The target was the bacterial peptide methionine sulfoxide reductase MsrA.

Target sequence: MENSNHRICGFAAGCYWGVEHAFKMLEGVLKTEVGFQGGHIENPSYKEVCQTDTGHAEVVRVTYDPEKISLSRLLDAFFFMHDPTQLNKQGPDVGSQYRSALFPESPWDQEDVAIIKEAIEKRRDQYSSPIVTTIEENQTFYSAEDSHQDYLVNNPGGYCHIGLDTFAKLKQGLF

Starting binder sequence: NDDEREDRIAIAVKGRIHALAHELERRLGRDLTDDQARRLKAEVFAAADRSRDDEELARRLEDLFDRLLEEFRGQ

Structure prediction before any mutation:
């Protein structure tokens, strides 16, 4: 059993149903898991995160093969799929759980953090408003219930803010 | 289990929030403000908590939509 070459990063870009589906389009992404991260409540329920100030973001925990896809390339996809200038919301989804945020793998990898900071800096001029994406270190990930995992695979007609064209471009590498 | 069932209900409620938000914006001719979107979310969850079945929820959401549309037009 060899798993030594896999890497993990958490991505928050709005409702995690669509965000999970987007990352599943990418070659080199081995596993996705949706959950909550960055807040002050342990083991939150989905309802708690939606209705109270838990401080958690909706996060997709992406496990990837760095020989097939780099963190920098995952960040290309991340910024392609959402508007990182929306503070504590994404489109019609309002609340701090829908914030743009990145959760580097623990233990804190300074090289990964540097890659993330460069990705943000080189995109700063692409937007008329500031990029508000946070980099949130040393945060415990709490997995969501099974009914949330692979939601759009299991429910193809379900809510998704991310358009079908975006998924197609991600699958084709056109981002 | 009861937690997973409650999550499935919350998921369905979120879908209704998005549908209502979209229709409100279409009827208003503009995006909801952040306060209006938060208000809609809170009201739909409250309606779901008070409803015993899907028919009661649908009725409550129809009434809610009409009321919010009128209120938001005045803002």
């Amino acid at each position: 059993m060899e798993n030594s070459n896999h890497r993990i990063c958490g991505f928050a870009a709005g409702c995690y149903w669509g965000v999970e589906h987007a990352f599943k389009m990418l070659e080199g992404v081995l596993k996705t898991e949706v959950g909550f991260q960055g807040g002050h409540i342990e083991n939150p329920s989905y309802k708690e995160v939606c209705q109270t100030d838990t401080g958690h973001a909706e996060v997709v925990r992406v496990t990837y093969d760095p020989e097939k896809i780099s963190l920098s390339r995952l960040l290309d996809a991340f910024f392609f799929m959402h508007d990182p200038t929306q503070l504590n919301k994404q489109g019609p989804d309002v609340g701090s759980q829908y914030r743009s945020a990145l959760f580097p793998e623990s233990p804190w990898d300074q090289e990964d953090v540097a890659i993330i900071k460069e990705a943000i800096e080189k995109r700063r001029d692409q937007y008329s408003s500031p990029i508000v994406t946070t980099i949130e270190e040393n945060q415990t990930f709490y997995s969501a219930e099974d009914s949330h995992q692979d939601y759009l695979v299991n429910n193809p007609g379900g809510y998704c803010h991310i358009g079908l064209d975006t998924f197609a471009k991600l699958k084709q590498g056109l981002f | 289990n009861d937690d997973e069932r409650e999550d499935r209900i919350a998921i369905a409620v979120k879908g209704r929030i998005h549908a209502l938000a979209h229709e409100l914006e279409r009827r208003l001719g503009r995006d909801l403000t952040d306060d209006q979107a938060r208000r809609l979310k809170a009201e739909v969850f409250a309606a779901a908590d008070r409803s015993r079945d899907d028919e009661e929820l649908a009725r409550r959401l129809e009434d809610l939509f009409d009321r919010l549309l009128e209120e938001f037009r005045g803002q």

All structures and binding changes described here were computed by a structure prediction model, and none was measured.

Round 1 combined R8->P and K14->H in the binder's first helix with D34->F in its second, and the complex was predicted to form less readily. Neither this variant nor the starting design could be placed on the target with confidence, so no contacts explained the drop. Proline tends to disrupt a helix, but its effect could not be separated from the other edits. The starting design remained the template, the best design so far and the basis for the next round.

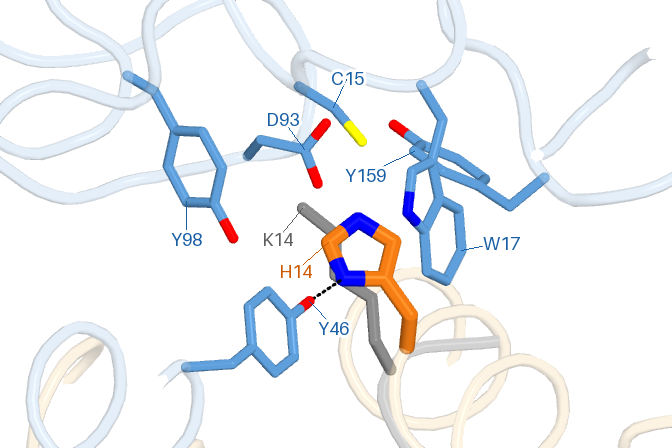
K14->H near the target's W17, Y46, D93 and Y98, with the old side chain in gray, the new one in orange and target residues in blue. Only one of the repeated predictions is pictured each time, with dashes for its possible hydrogen bonds; some don't hold up in repeat predictions, and the text doesn't count them.

Round 2 tried K14->I alone, and the modelled complex was about as strong as the template's. Replacing a long, positive side chain with a branched hydrophobic one left the binder's position on the target uncertain. The edit was not kept.

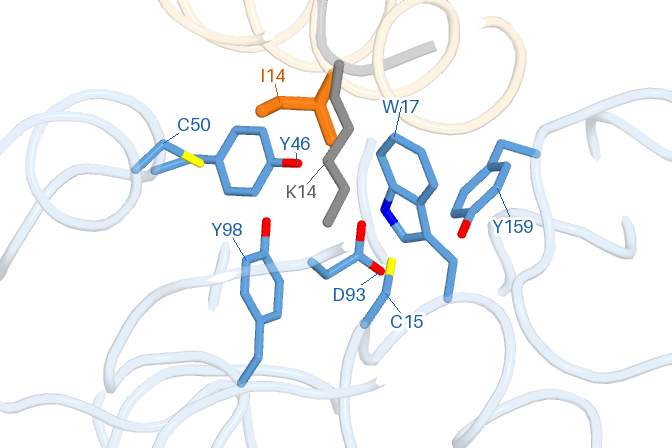
K14->I with the target's W17, Y46, C50, D93 and Y98.

In round 3, the predicted effect of D49->F on binding was negative. The edit exchanged an acid in the second helix for an aromatic ring, but without a reliable binding arrangement the loss could not be traced to any contact. The template kept D49.

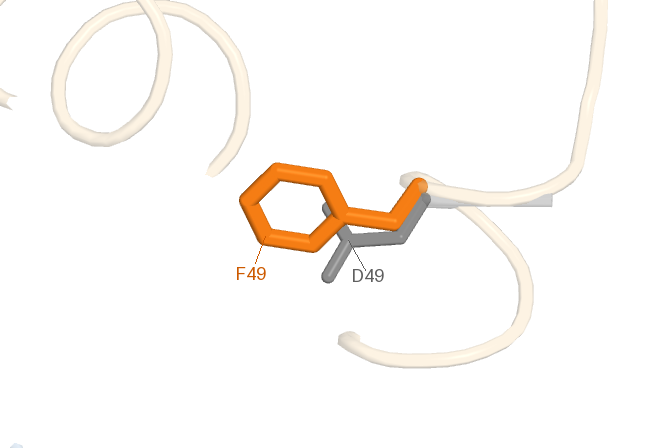
D49->F with the old binder laid onto the new pose and no target residue close enough to be drawn.

Round 4 introduced K14->R, A37->D and F45->M, which together lowered the binder's predicted affinity. Position 14 stayed positive, while the second helix gained an acid and lost an aromatic ring. The placement was again uncertain, and no single edit could be blamed. All were dropped.

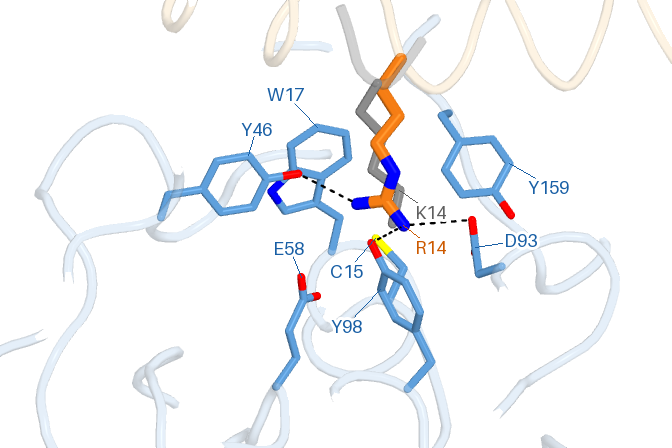
K14->R with the target's W17, Y46, E58, D93 and Y98.

The round 5 variant, carrying D7->R, F45->S and D49->Q, was predicted to bind less tightly than the template. It reversed a charge in the first helix and removed a ring and a charge from the second. There were no dependable contacts to interpret, and the template stood.

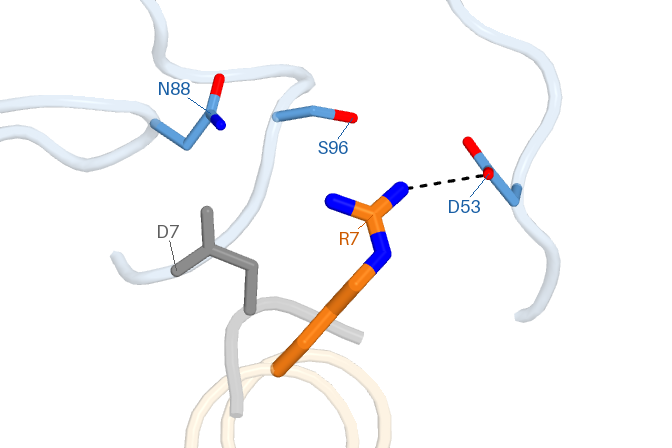
D7->R near the target's D53, N88 and S96, with the old binder laid onto the new pose.

In round 6, the expected effect of K14->Y was weaker binding. A large aromatic side chain did no more than isoleucine to settle the binder on the target, and the reason it fared worse was unclear. The edit was discarded.

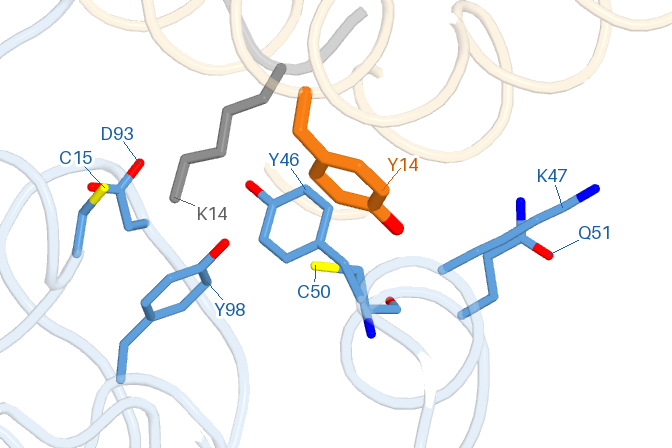
K14->Y with the target's Y46, K47, C50, Q51, D93 and Y98.

With R8->M in round 7, the complex was predicted to form less readily. Methionine kept a long, flexible side chain in the first helix while removing its charge. The model still found no convincing fit, leaving the result unexplained, and R8 stayed.

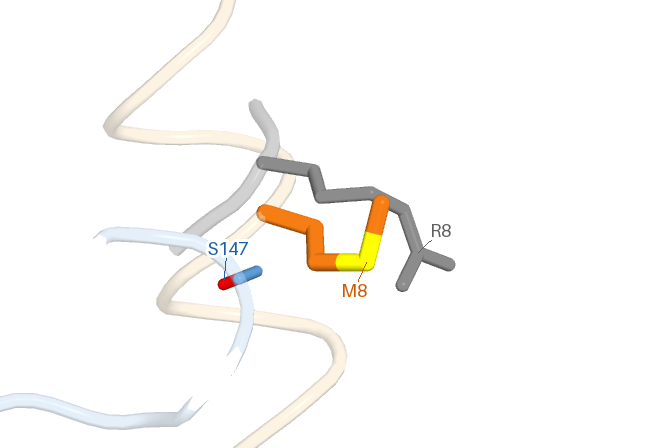
R8->M beside the target's S147.

Owing to H18->F in round 8, the modelled complex weakened. The edit replaced a polar ring in the first helix with a purely hydrophobic one, but the binder's placement was too uncertain to show why that mattered. The starting design was still the template.

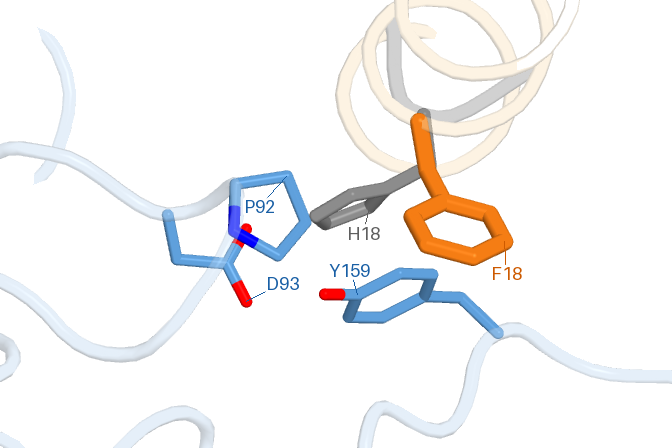
H18->F with the target's P92, D93 and Y159.

Round 9 combined D3->R, K14->Q and K41->Q, and the predicted effect on binding was strongly positive. Where the template had lacked a defined interface, both helices now engaged the target. Near the start of the first helix, R3 hydrogen-bonded to the backbone of the target's loop residues N43 and P44 and lay against S45 and E145. Further along, Q14 rested on the target's Y46 and hydrogen-bonded to both Y46 and Y98. From the second helix, Q41 bonded to the backbone of the target's C50.

Glutamine can both donate and accept hydrogen bonds, and it is less costly to bury than a charged lysine, which may have suited these sites. Removing an acid close to the target's E145 may also have helped. No edit could be credited individually, and the variant became the template with all three.

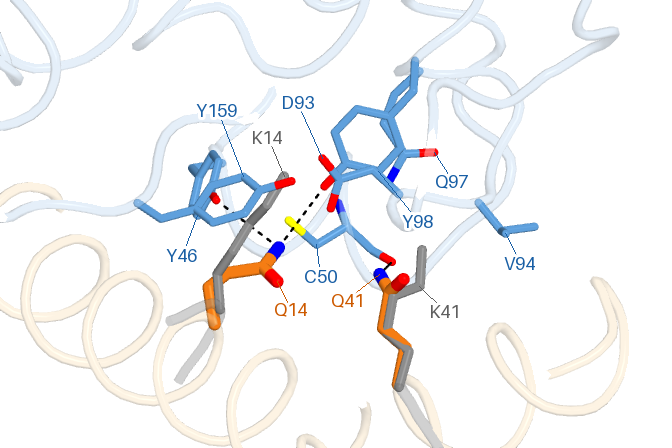
K14->Q and K41->Q with the target's Y46, C50, D93, V94 and Y98.

Introducing F45->W in round 10 raised the predicted affinity. In the second helix, F45 had sat against the target's C50 and Q51. The larger tryptophan ring kept those contacts and also reached K47, probably covering more of this short target helix, including the hydrocarbon part of the lysine. The binder's D49 gained a hydrogen bond to the target's Q51, while Q14 gained contact with C50 and lost its hydrogen bond to Y46. That bond was evidently not essential to the modelled interface. W45 was carried forward.

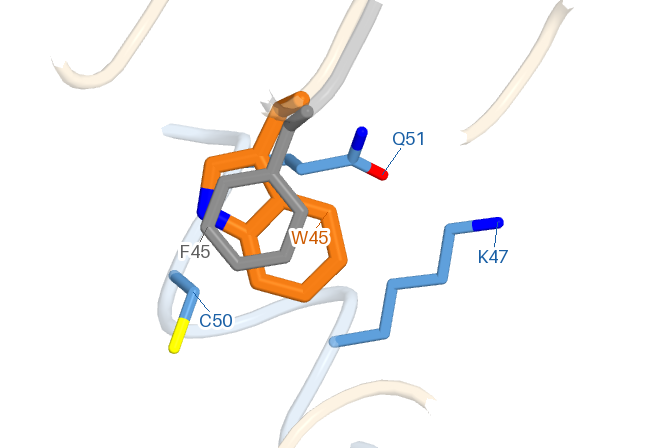
F45->W with the target's K47, C50 and Q51.

The round 11 variant, R3->Y, was predicted to bind about as tightly as the template. Tyrosine gave up the arginine's backbone bonds to the target's N43 and P44 and only grazed E145. The binder's E4 lost a backbone bond to the target's D146, but also an unfavorable approach to E145. Meanwhile, the binder's D7 traded packing on H148 for a hydrogen bond to S147, and A10 and I11 picked up the target's K47 and Y46, respectively. These shifts may have balanced out, suggesting that the arginine's bonds were replaceable. The template kept R3.

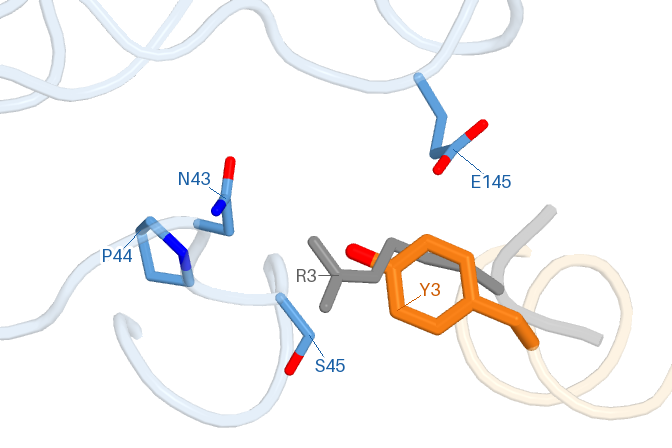
R3->Y with the target's N43, P44, S45 and E145.

In round 12, the expected effect of D49->N was weaker binding. D49 had formed a salt bridge with the target's K47 and a hydrogen bond with Q51. Asparagine, nearly the same size but uncharged, made neither and only brushed K47. The binder's D34 also lost its packing against the target's K89. Because the side chain's shape hardly changed, the missing negative charge was the likeliest cause. The edit was rejected.

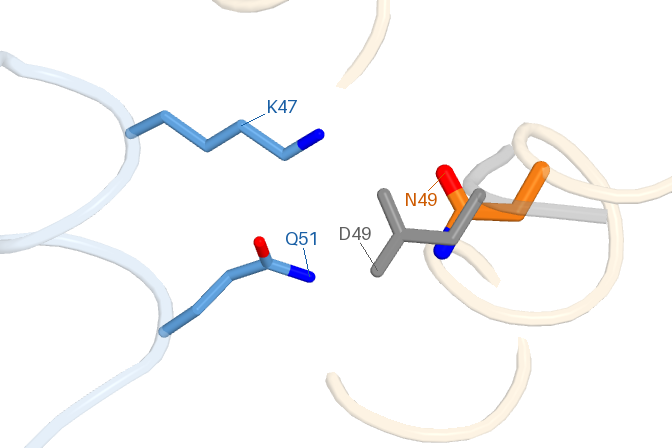
D49->N with the target's K47 and Q51.

With H18->R in round 13, the complex was predicted to form more readily. H18 had leaned on the target's Y159, and arginine preserved that contact while adding a salt bridge to the loop residue D93. Its greater reach and dependable positive charge plausibly let it serve both partners, which the phenylalanine tried on the starting design could not have done. The rest of the first helix adjusted too: D7 and I11 gained contact with the target's Y46 while leaving E145 and Y151, respectively, and A10 met K47. This variant became the template.

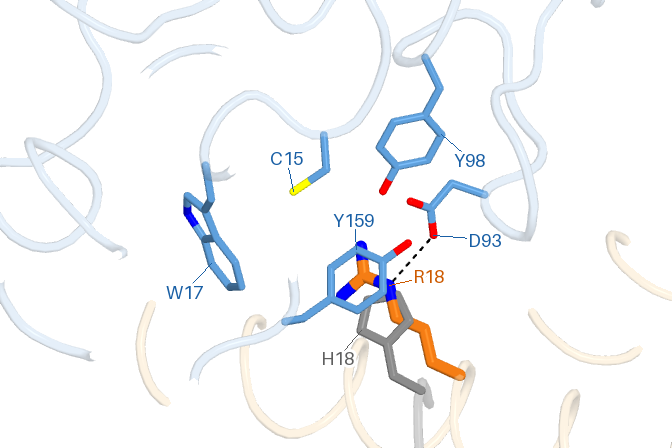
H18->R with the target's W17, D93, Y98 and Y159.

Round 14 combined E4->T, A10->E and D34->N, and the modelled complex weakened. Despite lying close to the target's acidic E145 and D146, E4 had hydrogen-bonded to S147 and to the backbone of D146 and S147. The shorter threonine held no lasting contact. E10 touched the target's Y46 and K47 as alanine had, without forming a salt bridge. N34 gave up the aspartate's salt bridge to the target's K89 and lay against V94 instead.

The binder's R3 also lost its hold on the target's N43, P44 and S45, while D7 gained a bond to S147 but came close to the like charge of E145. The lost polar contacts could account for the decline, though the edits were not tested separately. None was kept.

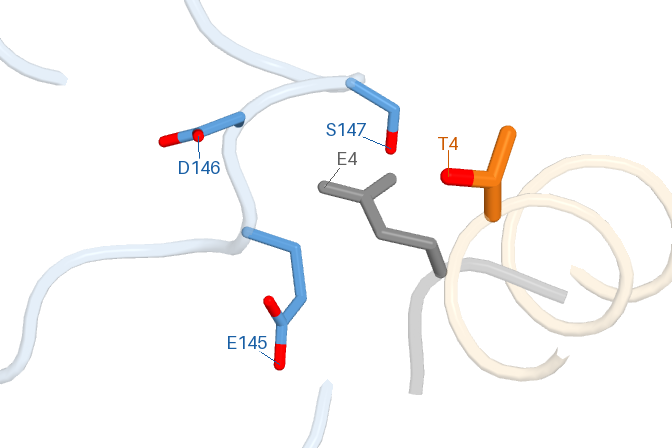
E4->T with the target's E145, D146 and S147.

In round 15, the predicted effect of D49->E on binding was neutral. Glutamate retained both the salt bridge to the target's K47 and the hydrogen bond to Q51. Set beside the asparagine result, this suggested that charge mattered more here than exact length. The template kept D49.

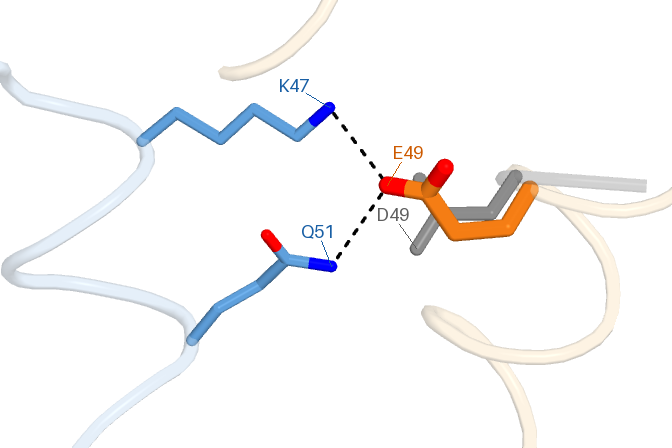
D49->E with the target's K47 and Q51.

The best design overall was the round 13 variant, carrying D3->R, K14->Q, H18->R, K41->Q and F45->W. It had a confidently modelled interface and was predicted to bind far better than the starting design.

Final binder sequence: NDREREDRIAIAVQGRIRALAHELERRLGRDLTDDQARRLQAEVWAAADRSRDDEELARRLEDLFDRLLEEFRGQ

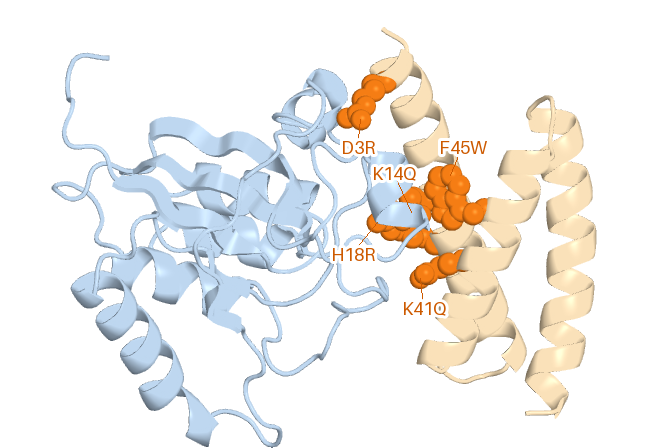
The whole final complex, with the target in pale blue, the binder in pale orange and the side chains that differ from the start as orange spheres.

The predictions favored a binder that covered the target's helical stretch from Y46 to Q51 and paired charges with the residues in and around it. The clearest evidence supported a large aromatic at binder position 45 against the target's K47, C50 and Q51, an acid of either length at 49 facing K47, and arginine at 18 spanning D93 and Y159.

Neutral, polar glutamines at binder positions 14 and 41 belonged to the largest predicted gain, although their separate contributions were unknown. In the final model, Q14 bonded to the target's Y98, and Q41 had shifted to the backbone of V94. The binder's A10 and I11 supplied hydrophobic packing on the target's Y46, with I11 also reaching W17 and H148. Position 3 accepted either arginine or tyrosine.

The predictions argued against neutralizing position 49 and, less specifically, against changing E4, A10 and D34 together. They favored keeping a hydrogen-bonding side chain that reached the target's S147 from position 4 and an acid facing its K89 from position 34.